The starting design is a nanobody that sits with its CDR1 and CDR3 loops against a type II toxin-antitoxin system RelE/ParE family toxin from Synechococcales. All structures here are models, and computation rather than experiment decides whether a mutation strengthens binding, weakens it or leaves it alone.

Target sequence: MTLPEVRFLPEALEELLETQRWYGMCEPALANDFAQTVASAVERIRHSPQSFPLIHGRIRRLVLSRFPYAIYFREQGAEILVIALHGRQDPRRWQRRS

Starting nanobody: QVQLQESGGGLVQPGGSLRLSCAASGLILFLATMSWYRQAPGKERELVATTRAGDGSTQYADSVKGRFTISRDNAKNTVSLQMNSLKPEDTAVYYCNLRFPIEDGSRDYWGQGTQVTVSS

Modelled complex:
């Protein structure tokens, strides 16, 4: 077992699910694209977590391709903890989409 | 909210086949372990089959090995259970479960269940 398991803060999981749902309301294909983009990003994090820049303390950031969001995470023992999914531009977008 | 909808249940004769399906709207299925459980009247709910998050590896209860096959389609947000060589003992309500790992355990989502009845 060389790859770390990924876990989520409850808030981070909710952000991911709500964002996917929002894209699905626009178009089902967008929800699929978002989900696959997140899946690939999580795999990149699992394989090389330390290749992503530290932005605050021990928190690292992965900027998603083709979507205006970033995944925030930290290493936690033998696991990866996903802290948040946040928009890169305007935090108020979460209120309207929540 | 996450919503799970099971389908494909019904009445079938011994030796027959059914294919159960679970559609999971609003989910990133790659991140979840998905399982089928079943519960017969008067019995405890039991795990039938699992497909793990990430690598998609599968596990089956001994009572169904070789007869049931779980599969997932992450792009279509579905998980299926192909049930062959059905026996009366397989009669139960079958539930779809999604489990996301969170910091202090897991977040589980359950469907409402679909009835499978195997009788002559």
């Amino acid at each position: 077992m060389t790859l770390p398991e990924v876990r989520f803060l409850p808030e981070a999981l909710e952000e991911l699910l709500e964002t996917q749902r929002w894209y699905g309301m626009c178009e089902p294909a967008l929800a699929n694209d978002f989900a696959q983009t997140v899946a690939s990003a999580v795999e990149r994090i699992r394989h090389s977590p330390q290749s992503f820049p530290l932005i605050h303390g021990r928190i690292r950031r992965l900027v998603l391709s083709r979507f205006p969001y970033a995944i925030y995470f930290r290493e936690q023992g033998a696991e990866i903890l996903v802290i948040a999914l946040h928009g890169r531009q305007d935090p108020r977008r979460w209120q309207r989409r929540s | 909210q996450v919503q799970l909808q099971e389908s494909g249940g019904g009445l079938v004769q011994p030796g027959g086949s059914l294919r159960l399906s679970c559609a999971a709207s609003g989910l990133i299925l790659f991140l979840a372990t998905m399982s089928w459980y079943r519960q017969a009247p008067g019995k405890e709910r039991e795990l039938v089959a699992t497909t793990r998050a990430g690598d998609g590896s599968t596990q089956y209860a001994d009572s169904v090995k070789g007869r049931f096959t779980i599969s997932r389609d992450n792009a279509k947000n579905t998980v299926s259970l192909q049930m062959n060589s059905l026996k009366p003992e397989d009669t139960a309500v079958y539930y779809c479960n999604l489990r996301f790992p969170i910091e202090d355990g897991s977040r589980d989502y359950w469907g409402q269940g679909t009835q499978v009845t195997v009788s002559s």

Residues are numbered sequentially along each chain, not by an antibody scheme. In CDR1, Ile28, Phe30 and Leu31 lie against a largely helical target surface that includes Leu16, Ala35, Ala39 and Val42. In CDR3, Pro101 and Glu103 form backbone hydrogen bonds with Phe8 on a target strand, while the backbones of Ile102 and Gly105 bond to the target's Arg7. The binder's Phe100 and Arg107 rest on target Leu13, and Arg107 also forms a salt bridge with target Glu14.

Each variant is made from the incumbent, the best design so far, and compared with it.

What does p.Phe100Asp do in CDR3? It comes out far behind in the prediction. Phenylalanine lies against target Leu13, whereas aspartate only grazes it. New contacts appear elsewhere, but binder Gly105 loses its bond to target Arg7. A short, charged side chain is probably a poor partner for the hydrophobic leucine.

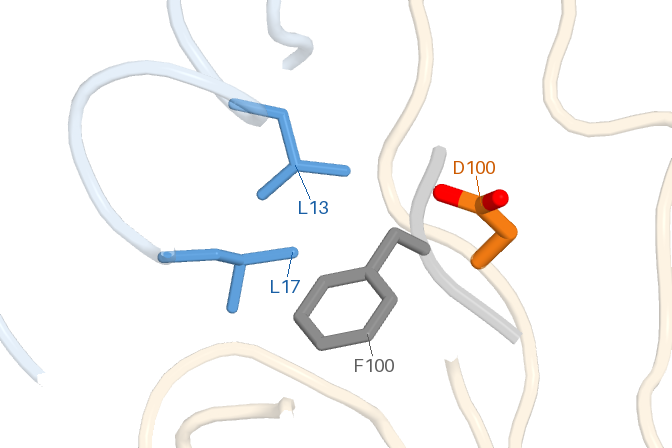
The site of p.Phe100Asp with target Leu13 and Leu17, showing the old side chain in gray, the new one in orange and target residues in blue. Only one of the repeated predictions is pictured each time, with dashes for its possible hydrogen bonds; the text counts only contacts that most of the models share.

How does p.Phe100His fare at the same position? The calculation disfavors it. Histidine keeps the contact with target Leu13, and binder Leu31 gains one with target Val38. The ring is more polar than phenylalanine's, which suggests that reaching the leucine is not enough without a nonpolar surface to offer it.

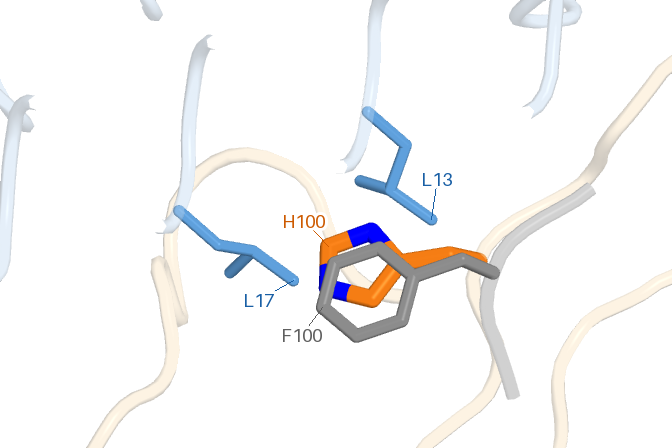
Mutation p.Phe100His beside target Leu13 and Leu17.

What follows from p.Gly105Leu, further along CDR3? It is predicted to destabilize the complex greatly. Glycine's backbone bonds to target Arg7, but with leucine the binder cannot be placed reliably. The loop may need glycine's small size or its unusual backbone freedom here.

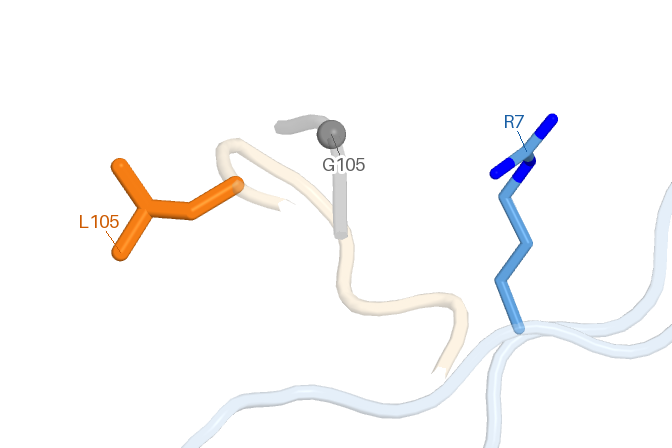
Mutation p.Gly105Leu near target Arg7.

What happens when p.Pro101Arg, p.Ile102Asp and p.Gly105Asn are combined in CDR3? The variant falls far behind in the prediction. All three original residues make backbone bonds to target Arg7 or Phe8, and the model finds no dependable binding arrangement once they are replaced. Removing the glycine is a plausible cause, but no mutation can be singled out.

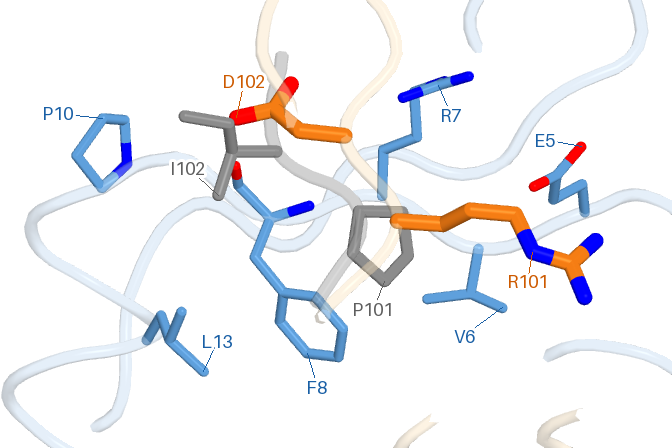
Mutations p.Pro101Arg and p.Ile102Asp, with the variant laid onto the earlier design's pose, beside target Glu5, Arg7, Phe8 and Pro10.

Does p.Gly26Leu matter in CDR1? The calculation rates it about level with the incumbent, which stays. Glycine just brushes target Leu17 and Gln20. Leucine settles against Leu17, and binder Leu27 gains contact with Gln20, yet the added packing brings no evident benefit.

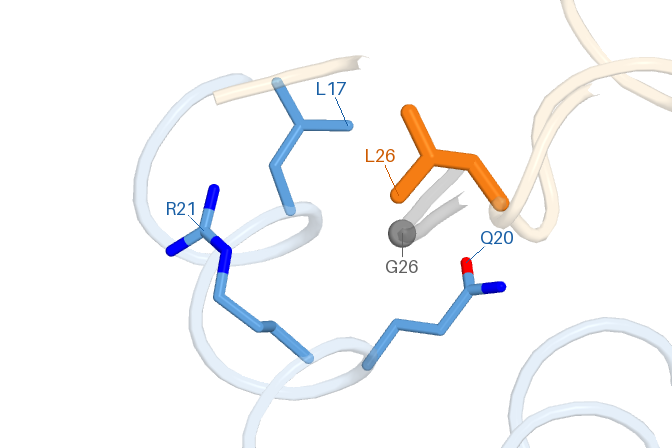
Mutation p.Gly26Leu with target Leu17, Gln20 and Arg21.

What is the effect of p.Pro101Lys in CDR3? It comes out ahead in the prediction and becomes the incumbent. Lysine keeps proline's backbone bond with target Phe8, lies along target Arg7 and adds a salt bridge to target Glu5. That pairing probably outweighs the cost of sitting near the arginine's positive charge. Elsewhere, binder Asn77 gains a hydrogen bond to target Asn32, while binder Glu103 loses contact with target Leu81.

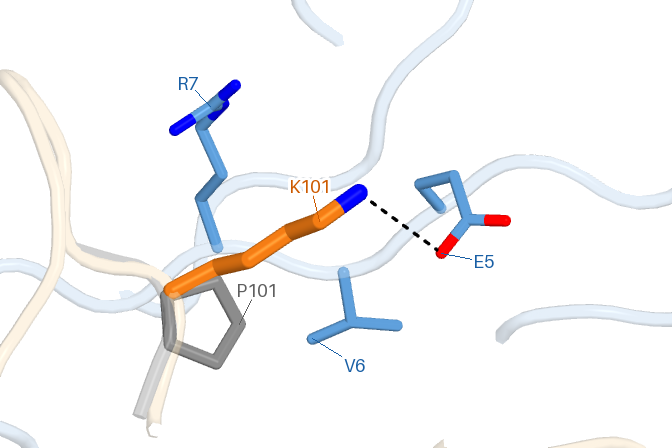
Mutation p.Pro101Lys beside target Glu5, Val6 and Arg7.

How does CDR1 respond to p.Leu31Asp? The mutation is predicted to destabilize the complex. Like leucine, aspartate contacts target Phe8 and Val42. It adds a salt bridge to target Arg46 but also approaches the negative Glu43 beside it. Repulsion and the placement of a charge against hydrophobic residues likely cost more than the bridge returns.

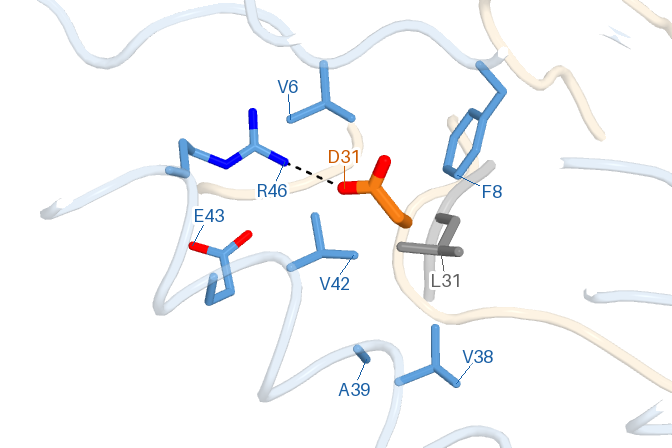
Mutation p.Leu31Asp among target Phe8, Val42, Glu43 and Arg46.

Where does p.Phe100Lys leave the design? It ends up far behind in the prediction. The phenylalanine rests on target Leu13, while the lysine variant yields no trustworthy model of the complex. Together with the aspartate result, this suggests that the position rejects charge of either sign.

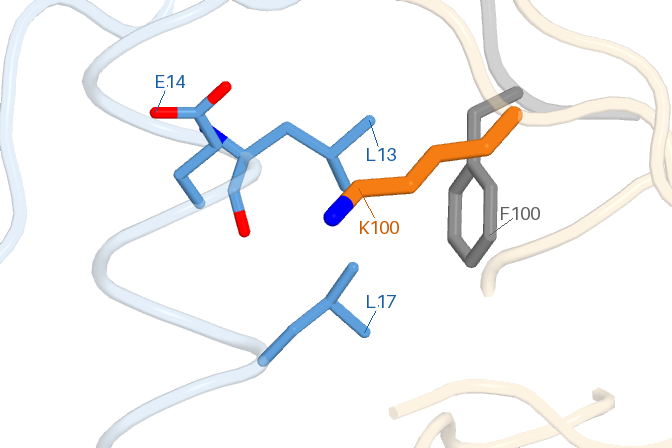
Mutation p.Phe100Lys, with the variant laid onto the earlier design's pose, near target Leu13, Glu14 and Leu17.

What comes of p.Phe30Gln and p.Leu31Phe in CDR1 together with p.Ile102Glu in CDR3? The calculation disfavors the set. Gln30 keeps the contact with target Ala39, Phe31 extends its reach to target Val38 and Ala39, and Glu102 retains the backbone bond to target Arg7 while meeting Pro10. Binder Gly105, however, loses its bond to Arg7. The setback cannot be assigned to any one mutation.

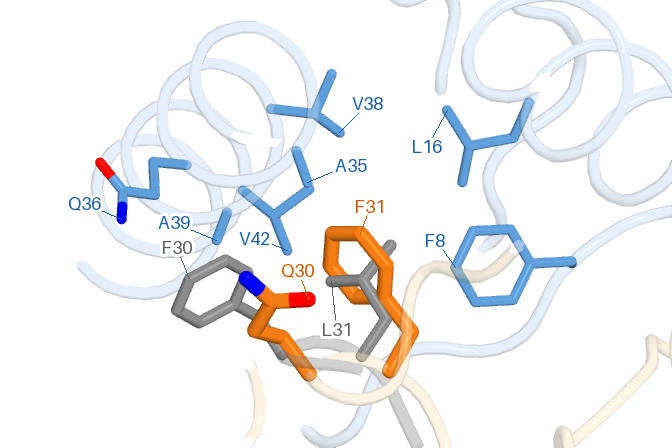
Mutations p.Leu31Phe and p.Phe30Gln with target Phe8, Val38, Ala39 and Val42.

What does p.Arg107Tyr bring to CDR3? It comes out behind in the prediction. Tyrosine still lies against target Leu13 but cannot form arginine's salt bridge with target Glu14. The missing bridge need not be the explanation, since a broad, stiff ring may simply fit less well than a flexible chain.

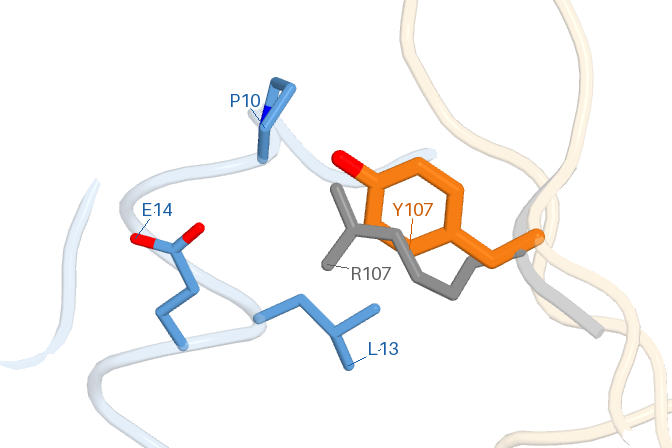
Mutation p.Arg107Tyr beside target Pro10, Leu13 and Glu14.

How do p.Phe30Val, p.Arg52Lys and p.Gly105Pro, one in each CDR, perform together? They are strongly disfavored by the calculation. Val30 still meets target Ala39, and Lys52 skims target Glu5 where arginine had no stable contact. Pro105 loses glycine's bond to target Arg7. Proline's constrained backbone is a likely culprit, given the earlier variants at this position, though it is not tested alone.

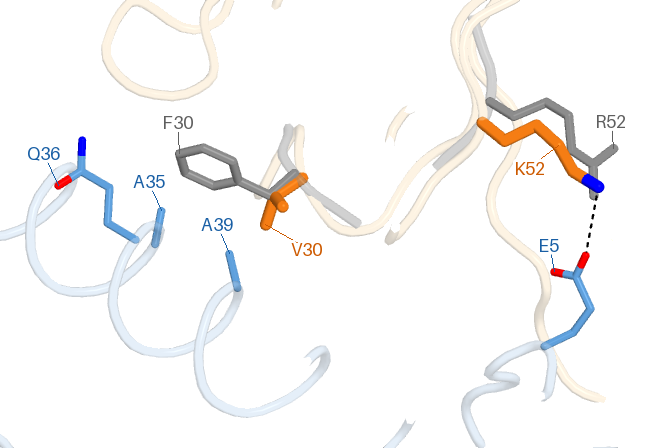
Mutations p.Phe30Val and p.Arg52Lys with target Glu5, Ala35, Gln36 and Ala39.

What about p.Ile102Phe alone in CDR3? It is predicted to destabilize the complex severely. The backbone bond to target Arg7 survives, and the ring adds contacts with target Phe8, Leu9, Pro10 and Leu13. Meanwhile, binder Arg107 leaves Leu13, and binder Ile28 trades target Leu16 and Ala35 for Leu17. The bulky ring may win its contacts by disturbing the fit elsewhere.

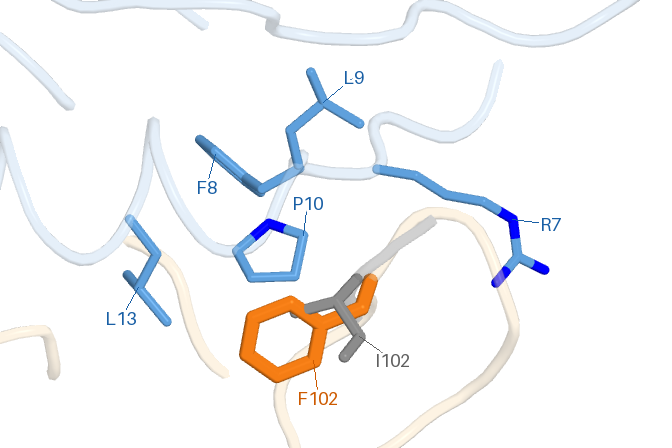
Mutation p.Ile102Phe with target Arg7, Phe8, Leu9, Pro10 and Leu13.

What does p.Gly54Trp do in CDR2? Predicted binding is essentially unchanged, so the incumbent stays. Glycine hardly reaches target Glu43 and Arg46, whereas tryptophan covers both, along with Val6 and Val42. Binder Leu31 loses its own contact with Val42, so the new packing may partly just replace the old.

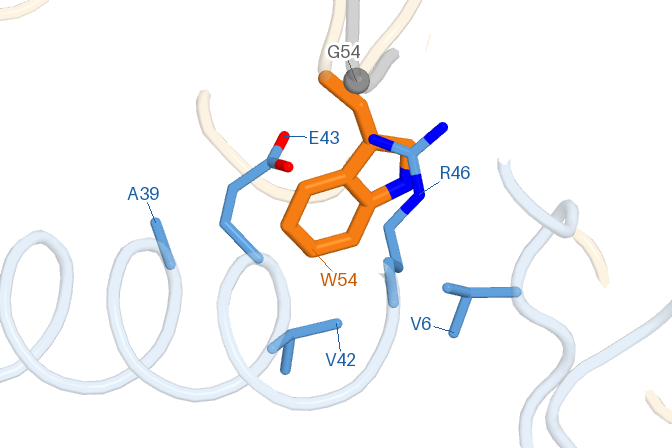
Mutation p.Gly54Trp with target Val6, Val42, Glu43 and Arg46.

How does p.Phe30Arg play out in CDR1? The calculation favors it, making this variant the incumbent. Arginine preserves phenylalanine's contact with target Ala39 and adds a hydrogen bond to target Gln36. Binder Ile28 and Leu31 gain contacts with target Leu17 and Ala39, respectively, although binder Asn77 loses its bond to target Asn32. A long chain with a polar tip seems to suit a helix face where alanine and glutamine lie close together.

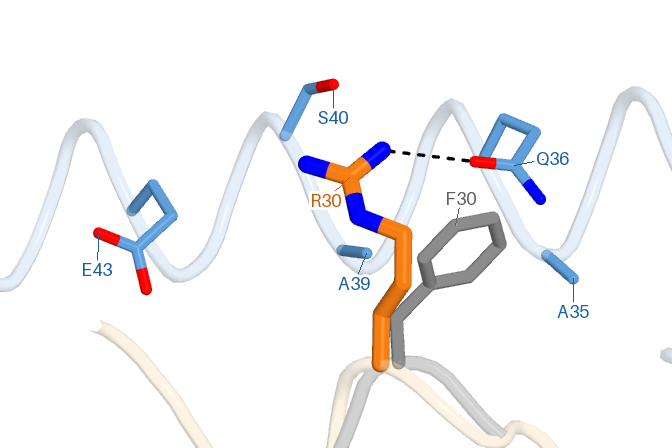
Mutation p.Phe30Arg beside target Gln36, Ala39, Ser40 and Glu43.

What results from p.Ala53Trp in CDR2? The variant trails the incumbent in the prediction. Alanine has no lasting contact with the target, while tryptophan lies against its Val6, Val42 and Arg46. Binder Ile28 loses target Leu17, and binder Lys101 loses a salt bridge to target Glu79. The ring may be hard to accommodate with the rest of this design as it stands.

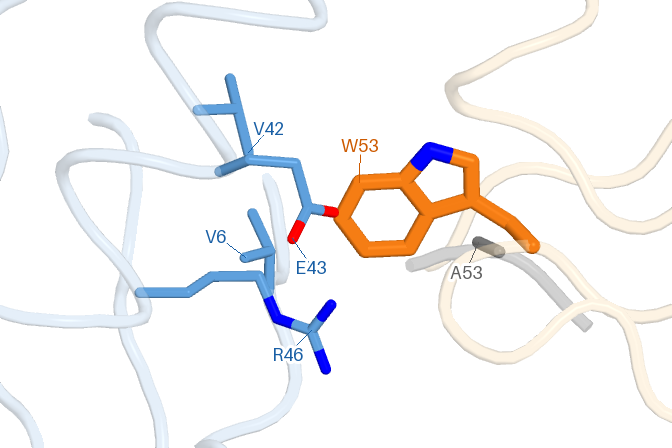
Mutation p.Ala53Trp with target Val6, Val42, Glu43 and Arg46.

And if p.Ala53Trp is joined by p.Thr33Ser in CDR1 and p.Phe100Val in CDR3? The combination is predicted to stabilize the complex, and all three mutations pass into the new incumbent. Trp53 again covers target Val6, Val42 and Arg46. Val100 reaches target Phe8 as well as the Leu13 that phenylalanine contacted, while Ser33, like threonine, makes no consistent target contact.

The binder also shifts. Its Val2, Ser25 and Leu27 gain contacts with target Leu17, Gln20 and Leu16, respectively, while its Ile28 and Leu31 give up some packing. Because tryptophan alone is disfavored, one or both of the smaller side chains may allow a pose that suits it, but the individual contributions are unresolved.

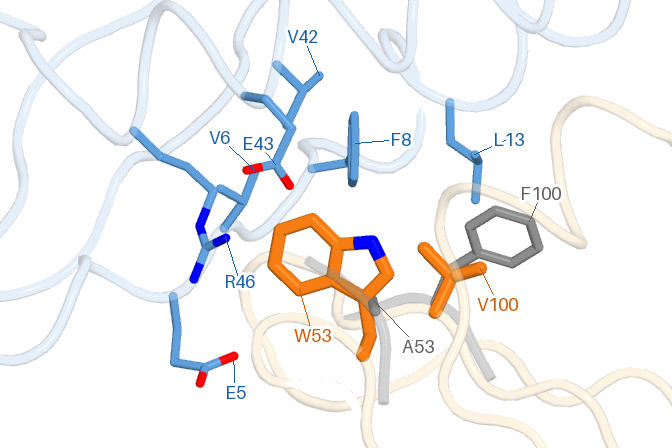
Mutations p.Ala53Trp and p.Phe100Val with target Val6, Phe8, Leu13, Val42 and Arg46.

What difference does p.Arg107Met make in CDR3? It comes out roughly even in the prediction and is not carried forward. Methionine keeps the contact with target Leu13 and gives up the salt bridge to target Glu14. The bridge therefore looks dispensable in this design. Flexibility may be what separates methionine from tyrosine, although they are tested in different incumbents.

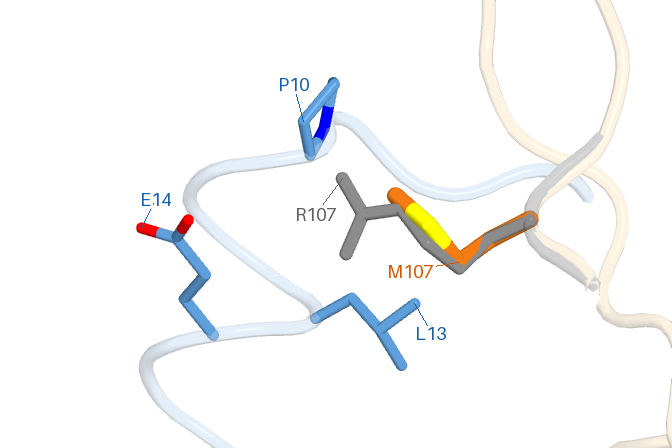
Mutation p.Arg107Met near target Pro10, Leu13 and Glu14.

What happens with p.Ile28Met, p.Trp53Arg and p.Glu103Phe, spread across the CDRs? The calculation disfavors them heavily. Met28 moves from target Leu17 to Ala35 and Gln36, while Phe103 keeps the glutamate's contacts. Arg53 forms a salt bridge with target Glu43, but abandons Val6 and Val42 and sits against the like-charged Arg46. Binder Ser25 and Leu27 also lose their hydrogen bonds to target Gln20. Several of these changes could contribute, and none is isolated.

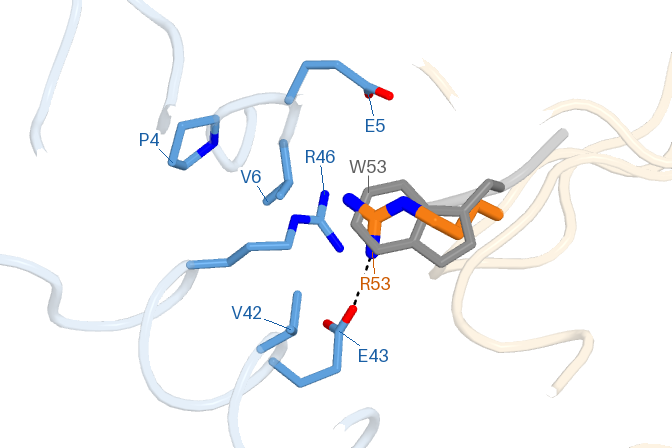
Mutation p.Trp53Arg with target Val6, Val42, Glu43 and Arg46.

How does p.Tyr109Arg fare at the end of CDR3? It is predicted to destabilize the complex. Tyrosine lightly touches target Leu13 and Leu17, whereas arginine holds no steady contact, and binder Val2 loses Leu17. The ring may help support the packing around these leucines despite its slight direct contact.

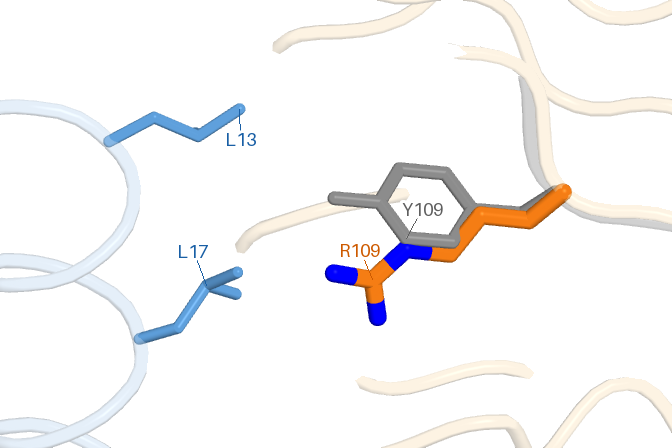
Mutation p.Tyr109Arg near target Leu13 and Leu17.

The best design overall carries p.Phe30Arg, p.Thr33Ser, p.Ala53Trp, p.Phe100Val and p.Pro101Lys. It comes out far ahead of the starting design in the prediction, and its interface is modelled with confidence.

Final nanobody: QVQLQESGGGLVQPGGSLRLSCAASGLILRLASMSWYRQAPGKERELVATTRWGDGSTQYADSVKGRFTISRDNAKNTVSLQMNSLKPEDTAVYYCNLRVKIEDGSRDYWGQGTQVTVSS

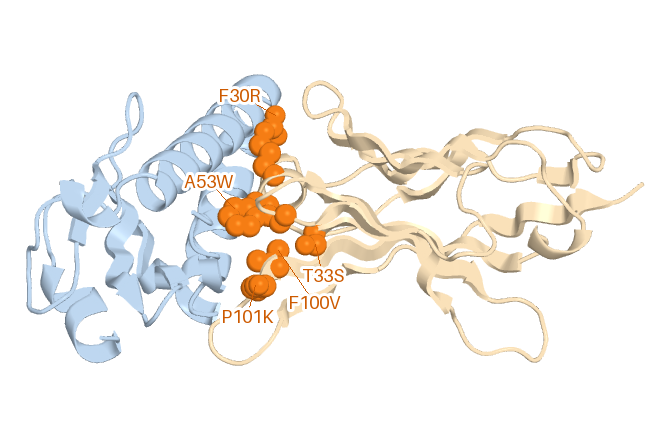
The whole final complex, with the target in pale blue, the binder in pale orange and the side chains that differ from the start as orange spheres.

Against this target, the predictions favor a CDR3 whose backbone bonds to target Arg7 and Phe8 through binder positions 101, 102, 103 and 105. They favor lysine at 101 to reach target Glu5, glycine at 105, and a nonpolar residue at 100 against target Leu13. Position 107 appears to suit a long, flexible chain, charged or not, and tyrosine is preferred to arginine at 109.

Along the target's helices, the preferred design uses binder Val2, Leu27 and Ile28 to cover Leu17, with hydrogen bonds to Gln20 nearby. Arginine at binder position 30 serves target Gln36 and Ala39, and leucine at 31 meets target Phe8. Tryptophan at 53 covers target Val6, Val42 and Arg46, but is favored only in the design that also has Ser33 and Val100.

The calculations argue against charged or polar residues at binder position 100, aspartate at 31, a large ring at 102 or 107, and replacing Gly105. Extra bulk at 26 or 54 brings no predicted gain. New contacts seem to help only when they suit the local chemistry and the rest of the interface can accommodate them.